Designing a minibinder against a Mycobacterium CabE domain protein

Our starting design is a 63-residue minibinder of three helices, set against a polyketide oxygenase CabE domain protein from Mycobacterium. Every structure and binding effect we discuss is computed, not measured.

Here is the target: MIMYSRAQLALIRPGAEVTALREIFAEMLAQPDVVRYLGDLVSGADIRYAAGPDDHPLVGRWVPDFAVANSRGTTRVAELARDGRPLLVDLTGQGVVEEAAAGIASRITVAAGRPVGDVPATALLVRPDGYVAWASAAPTPNIADLDGELNRWFGVTLT

And here is the starting binder: SDAFYRRMFRRILAVGRRHAPDDPEKLEELERVSQFYLDDFEENGFSAAGLASYYDFVYNFVQ

The binder leans its first and third helices on a largely hydrophobic, helical stretch of the target. From the first helix, Phe4, Tyr5, Met8, Ile12 and Val15 cover the target's Leu21, Ile24, Met28 and Val34, while Arg11 forms a salt bridge with the target's Glu27. From the third, Ala48 and Ala49 meet the target's Tyr37, and Tyr55, Val58 and Tyr59 gather around its Leu21. Every swap is made in the binder, on the best design so far.

1. With phenylalanine 4 to tyrosine, tyrosine 5 to asparagine and alanine 49 to leucine, predicted binding weakens. The original residues touch the target's Met28 and Gln31, Val34, and Tyr37, respectively. The variant cannot be placed reliably, so added polarity and added bulk are both possible causes. We keep the starting design.

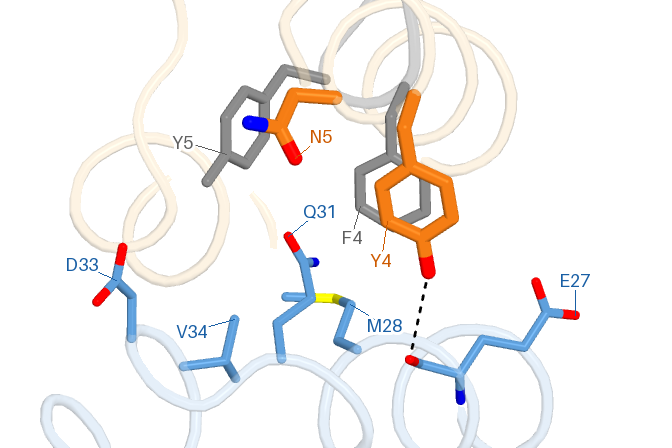
Phenylalanine 4 to tyrosine and tyrosine 5 to asparagine near the target's Met28, Gln31 and Val34, with old side chains gray, new ones orange and target residues blue. Only one of the repeated predictions is pictured each time, with dashes for its possible hydrogen bonds; the discussion ignores those that don't recur across predictions.

2. Swapping in histidine for tyrosine 55 is expected to leave us with a weaker binder. The tyrosine hydrogen-bonds to the backbone of the target's Leu21 and lies against Leu21 and Phe25. A smaller, more polar ring may cover that patch less well here, but the variant's position is uncertain. Tyrosine stays.

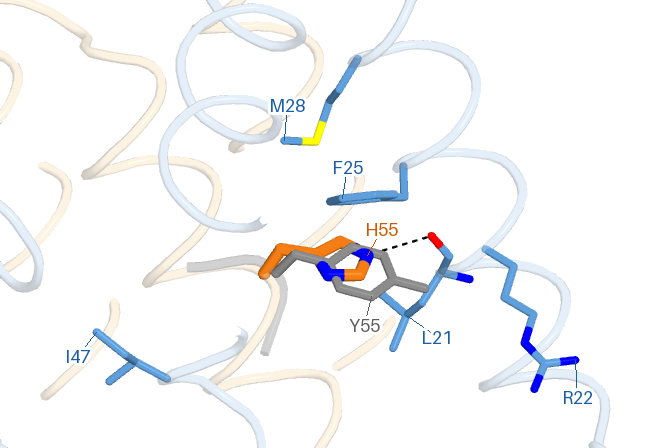
Tyrosine 55 to histidine, beside the target's Leu21, Phe25 and Met28.

3. Under tyrosine 55 to asparagine, aspartate 56 to serine and phenylalanine 57 to leucine, computed affinity goes down. Of these third-helix residues, Asp56 only grazes the target's Tyr131 and Phe57 has no lasting contact. Losing the ring at 55 is a plausible cause, though we have neither a dependable pose nor a way to separate the swaps. We drop them.

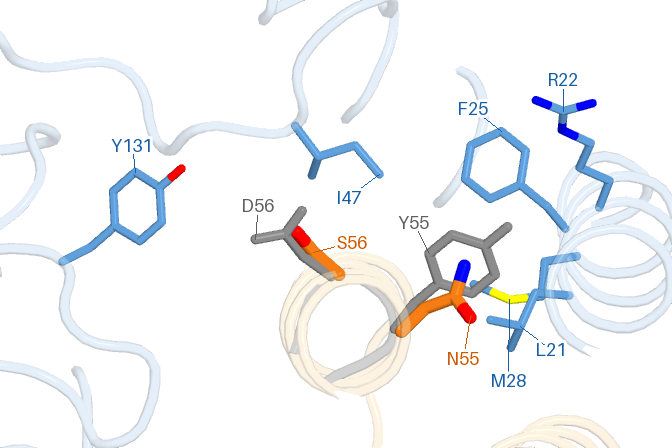
Tyrosine 55 to asparagine and aspartate 56 to serine, laid onto the earlier pose near the target's Leu21, Phe25 and Tyr131.

4. The glutamate 43 to serine variant is predicted to engage the target about as strongly as the best design so far. Neither side chain at this second-helix position makes a steady contact, which may be why removing the charge matters little. We retain glutamate.

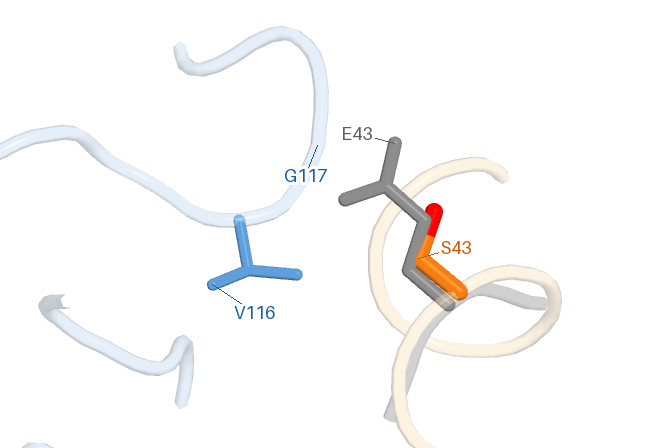
Glutamate 43 to serine, with the old binder laid onto the new pose near the target's Val116 and Gly117.

5. Phenylalanine 36 to arginine and aspartate 40 to serine, placed in the best design so far, shift modelled binding unfavorably. Neither original residue, both in the second helix, holds on to the target, and the variant has no clear placement. The contacts leave this loss unexplained, and we discard the pair.

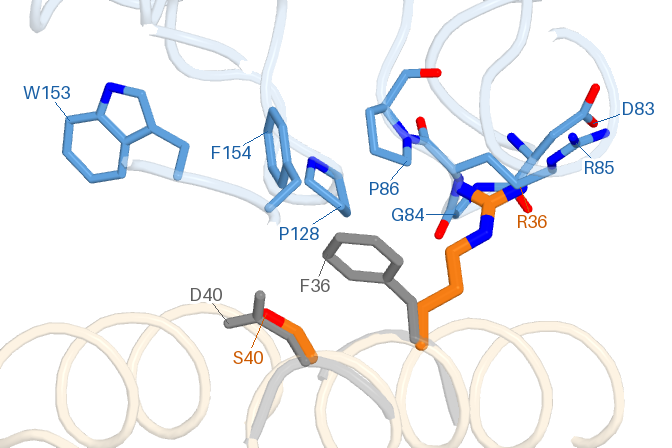
Phenylalanine 36 to arginine and aspartate 40 to serine, laid onto the earlier pose near the target's Arg85, Pro128 and Trp153.

6. With arginine 18 to tyrosine, binding is predicted to weaken. This first-helix arginine just brushes the target's Glu17 and Ala20. Its positive charge may be useful near the glutamate, but without a trustworthy pose for the variant, that is only an inference. Arginine stays.

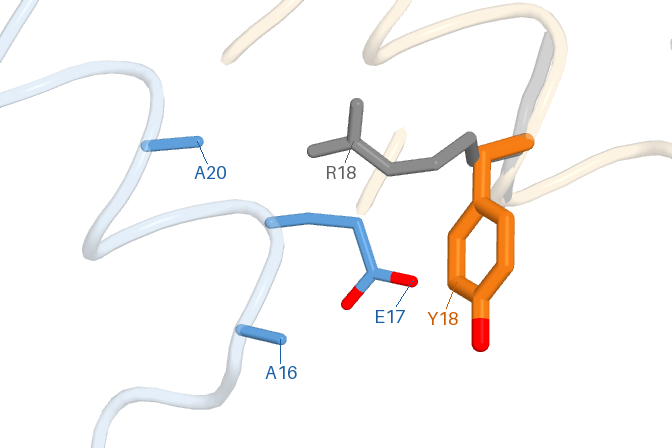
Arginine 18 to tyrosine, laid onto the earlier pose beside the target's Glu17 and Ala20.

7. Swapping phenylalanine 57 to leucine on its own should, by prediction, leave an about equally good binder. The phenylalanine has no steady hold on the target, and the variant's pose is uncertain. This suggests that the leucine alone does not account for step 3. We do not adopt it.

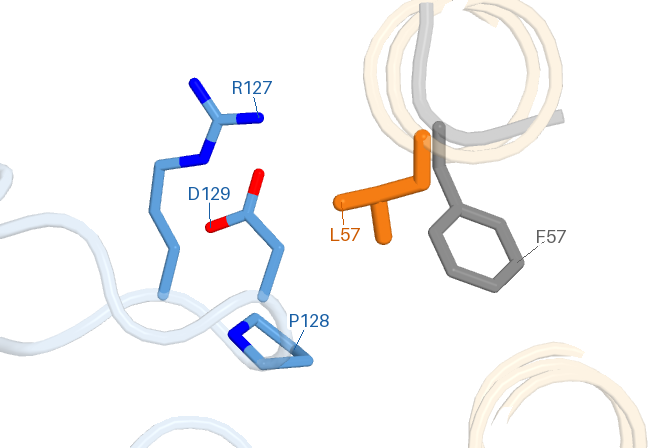
Phenylalanine 57 to leucine, with the target's Arg127, Pro128 and Asp129.

8. Under tyrosine 5 to asparagine and alanine 48 to tryptophan, predicted affinity falls. Both original residues rest on the target's Val34, and Ala48 also meets Tyr37. One swap removes a ring while the other may crowd a close fit, but no reliable pose tells us which matters. Neither is kept.

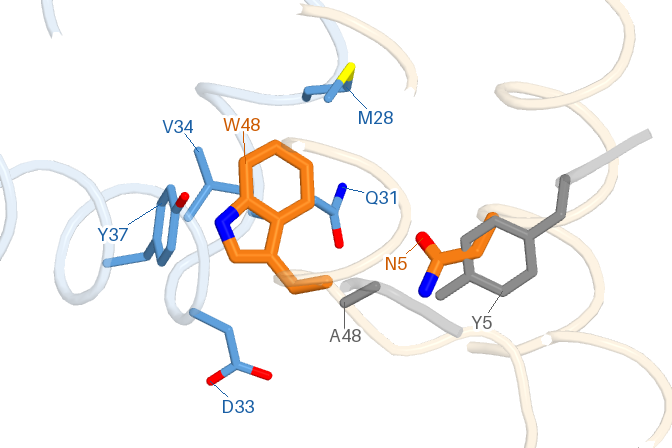
Alanine 48 to tryptophan and tyrosine 5 to asparagine, around the target's Val34 and Tyr37.

9. The variant with arginine 11 to valine and alanine 48 to phenylalanine is modelled as engaging the target less strongly. Valine cannot reproduce the salt bridge to the target's Glu27 and has less reach toward Ile24, while position 48 again receives a bulky ring. Either could hurt, and the pose is unresolved. We set both aside.

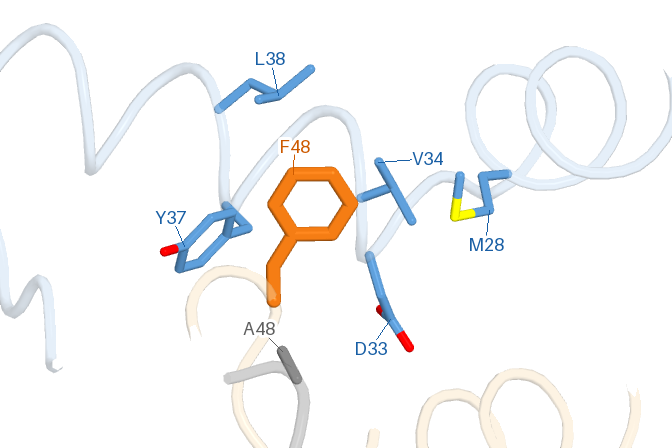
Alanine 48 to phenylalanine, near the target's Asp33, Val34 and Tyr37.

10. Glutamate 43 to aspartate, aspartate 56 to tyrosine and valine 62 to alanine together move predicted binding unfavorably. Only Val62 has a firm contact to lose, with the target's Glu17, while tyrosine adds bulk near the target's Tyr131. With no convincing placement, we cannot assign the cause. The starting design stands.

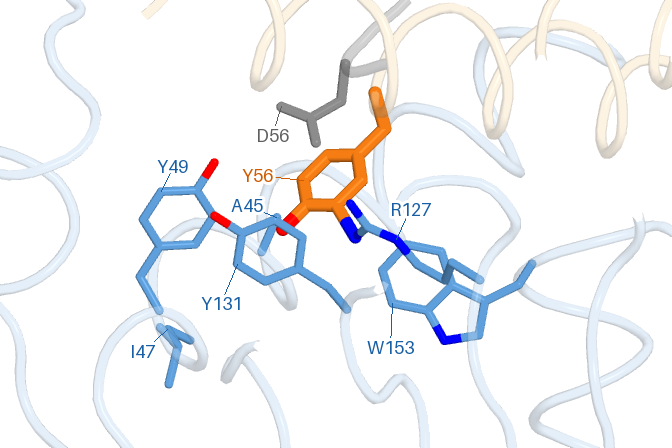
Aspartate 56 to tyrosine, near the target's Ile47, Tyr49 and Tyr131.

11. With glutamate 29 to arginine, predicted binding improves greatly. The glutamate has no steady contact, whereas the arginine lies against the target's Asp129 and hydrogen-bonds to its backbone. The pose shifts, and more of the second helix joins in: Val33 and Tyr37 reach the target's Pro128, and Phe36 reaches its Arg85. Reversing the charge plausibly lets this helix approach loops that carry acidic residues. This becomes the best design so far.

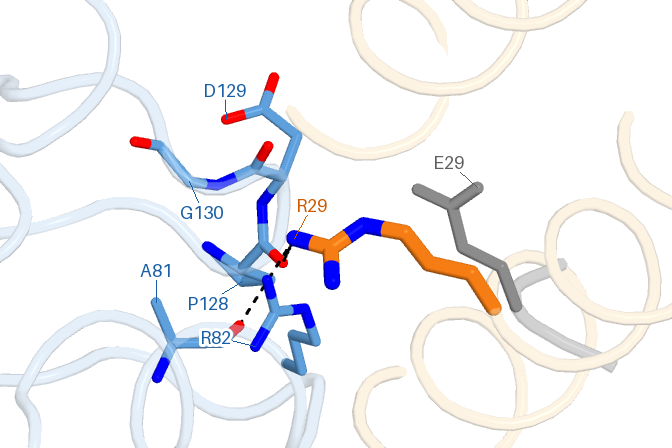
Glutamate 29 to arginine, with the old binder laid onto the new pose near the target's Arg82, Pro128 and Asp129.

12. Swapping serine 53 to arginine is expected to give an about equally strong binder. In the current pose, this third-helix serine touches the target's Trp153 and hydrogen-bonds to its backbone; arginine instead contacts and hydrogen-bonds to the target's Tyr131. As the binder shifts, Arg29 moves from the target's Asp129 to Asp83, Arg32 gains a salt bridge and backbone hydrogen bond with Asp83, and Phe36 leaves the target's Arg85. Gains and losses seem to cancel, and we keep serine.

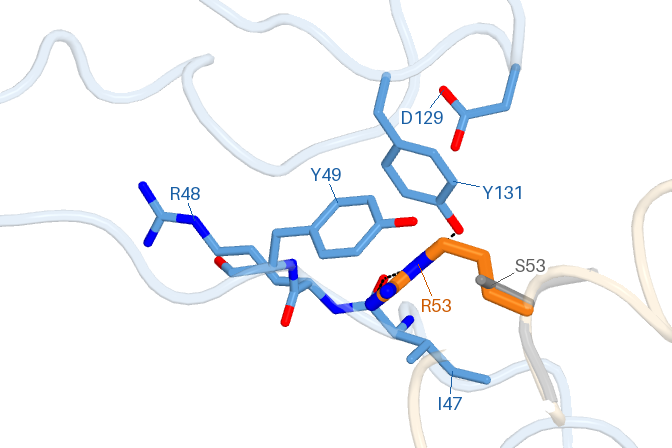
Serine 53 to arginine, with the old binder laid onto the new pose near the target's Tyr49 and Tyr131.

13. Under tyrosine 55 to histidine, now alongside Arg29, computed affinity goes down. Histidine preserves the backbone hydrogen bond and the contacts with the target's Leu21 and Phe25, but loses those tyrosine now makes with Met28 and Leu41. The binder's Ile12 and Arg32 gain contact with the target's Leu21 and Arg82, respectively, apparently too little to offset the smaller ring in this setting. Tyrosine stays.

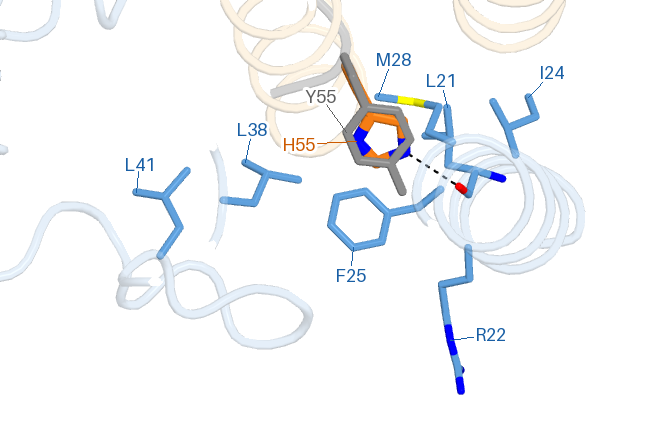
Tyrosine 55 to histidine, among the target's Leu21, Phe25, Met28 and Leu41.

14. The valine 33 to threonine variant is predicted to hold the target less strongly than the best design so far. Both side chains sit against the target's Pro128, so the contacts alone do not explain this. Threonine replaces a methyl with a hydroxyl, which probably suits the nonpolar proline ring less well. We keep valine.

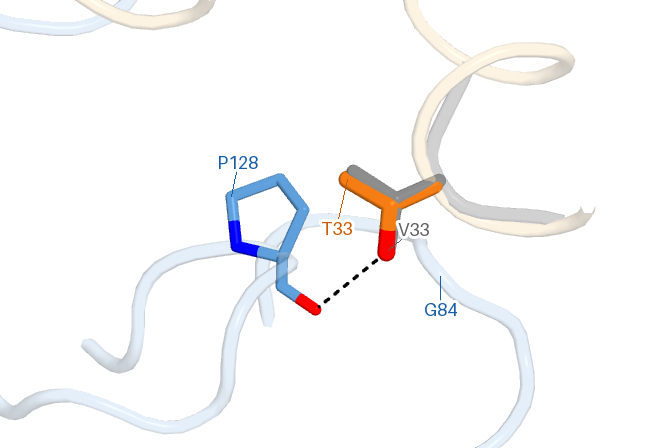
Valine 33 to threonine, beside the target's Gly84 and Pro128.

15. Phenylalanine 4 to leucine, histidine 19 to leucine and asparagine 44 to glutamine shift modelled binding sharply for the worse. The original residues touch the target's Gln31, Glu17 and Arg107, respectively. Disturbing these scattered contacts together may unseat the binder, but the variant has no dependable pose and no single swap can be blamed. We reject all three.

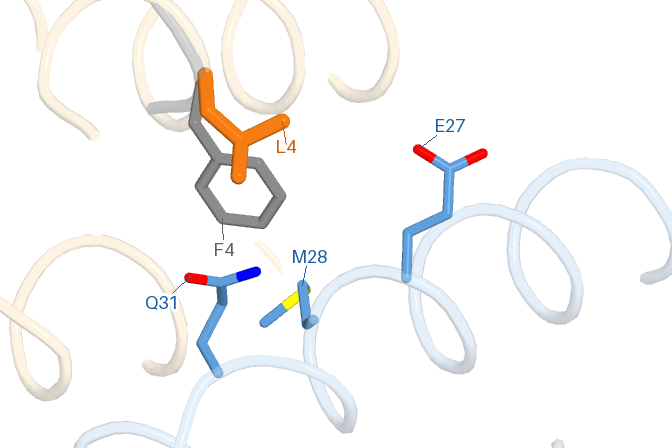
Phenylalanine 4 to leucine, near the target's Glu27, Met28 and Gln31.

16. With glutamate 25 to alanine, serine 53 to arginine and tyrosine 55 to histidine, predicted binding improves. Position 25 only skims the target, at Arg82 before and at Arg82 and Asp83 after. Position 53 trades the target's Trp153 for Tyr49 and Tyr131. His55 keeps the backbone hydrogen bond and reaches the target's Leu21, Phe25 and Met28, though not Leu41. The pose shifts: Arg29 leaves the target's Asp129 for Arg82 and Asp83, Phe36 leaves its Arg85, and Tyr5 gains its Gln31.

Individually, Arg53 is about neutral and His55 unfavorable, so context matters. Removing a negative charge near the target's Asp83 may help, but Ala25 is never tested alone, and the credit belongs to the combination. We carry all three forward.

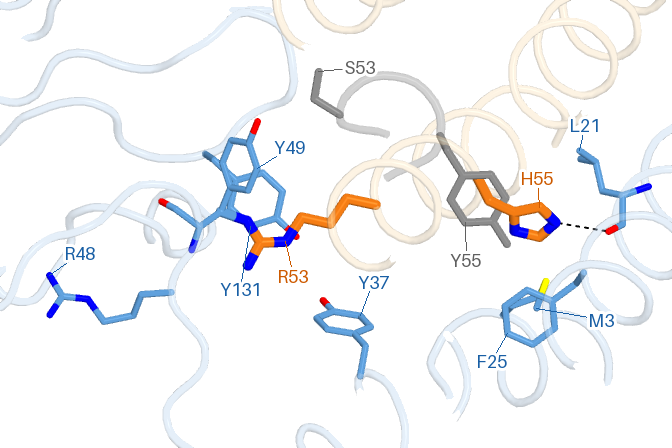
Tyrosine 55 to histidine and serine 53 to arginine, with the target's Leu21, Phe25, Tyr49 and Tyr131.

17. Swapping aspartate 40 to glutamine and alanine 52 to valine is expected to give a stronger binder. Aspartate scarcely reaches the target's Tyr49, whereas the longer, neutral glutamine rests on its Trp153. Valine keeps alanine's contact with the target's Tyr37 and offers more nonpolar surface, and Arg53 gains a hydrogen bond to that same tyrosine. Closer packing against aromatic rings is a plausible reason, though we cannot divide the credit. Both swaps enter the best design so far.

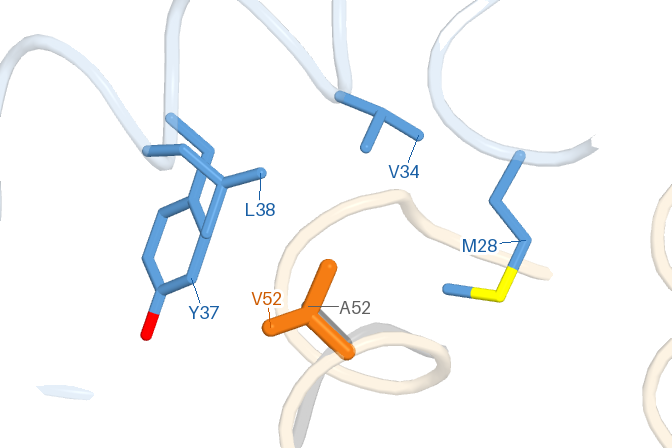
Alanine 52 to valine, near the target's Val34, Tyr37 and Leu38.

18. Under phenylalanine 36 to arginine, predicted affinity drops steeply. By now the phenylalanine nestles among the target's Arg127, Pro128, Trp153 and Phe154, while arginine finds no stable contact. The pose shifts, Arg29 loses the target's Arg82 and Asp83, and Arg32 loses its hydrogen bond to the Asp83 backbone. A positive charge seems ill suited to a largely nonpolar site already bordered by arginine. Phenylalanine stays.

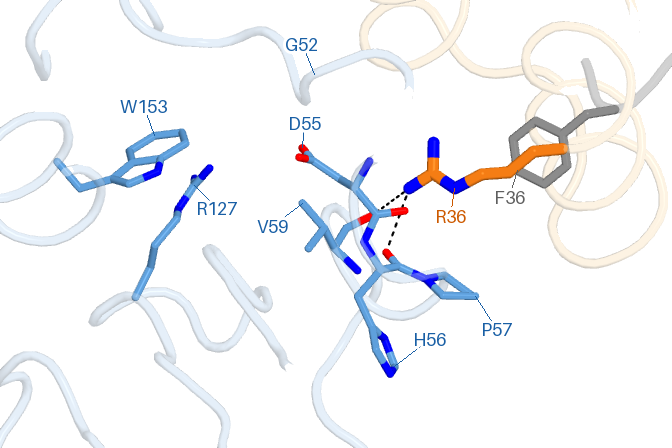
Phenylalanine 36 to arginine, with target residues including Arg127 and Trp153.

The best design overall comes from step 17. It has a confidently modelled interface and is predicted to bind far better than the start, carrying Ala25, Arg29, Gln40, Val52, Arg53 and His55.

Its sequence is: SDAFYRRMFRRILAVGRRHAPDDPAKLERLERVSQFYLDQFEENGFSAAGLVRYHDFVYNFVQ

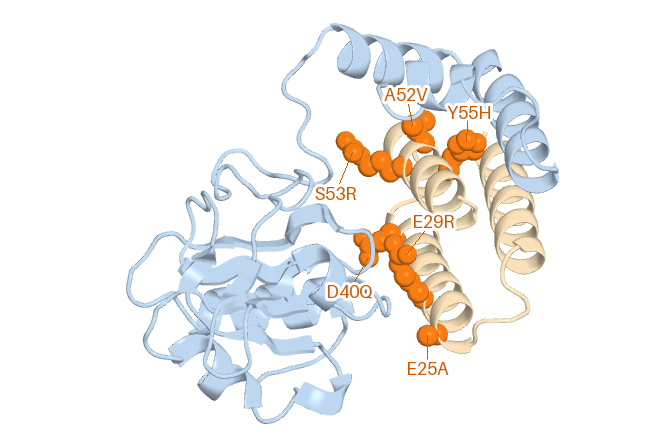
The final complex, with the target pale blue, the binder pale orange and side chains that differ from the start as orange spheres.

So what does this target want? The predictions favor a binder that covers two regions. On the target's helices around Leu21, Ile24, Met28 and Val34, they favor mostly nonpolar side chains from the binder's first and third helices, with Arg11 pairing with the target's Glu27. Position 55 carries a ring that hydrogen-bonds to the target's Leu21 backbone, with histidine favored only alongside the swaps at 25 and 53.

At the second region, the predictions favor arginines at binder positions 29 and 32 near the target's Asp83, nonpolar Val33 on its Pro128, and aromatic Phe36 against its Trp153 and Phe154. Gln40 and Val52 are favored as a pair, with Arg53 hydrogen-bonding to the target's Tyr37 and Tyr131.

They argue against glutamate at 29, threonine at 33, arginine at 36 and tyrosine at 18. Large rings at 48 and the loss of the rings at 4 or 5 also look unpromising, though we see those only in combination with other swaps.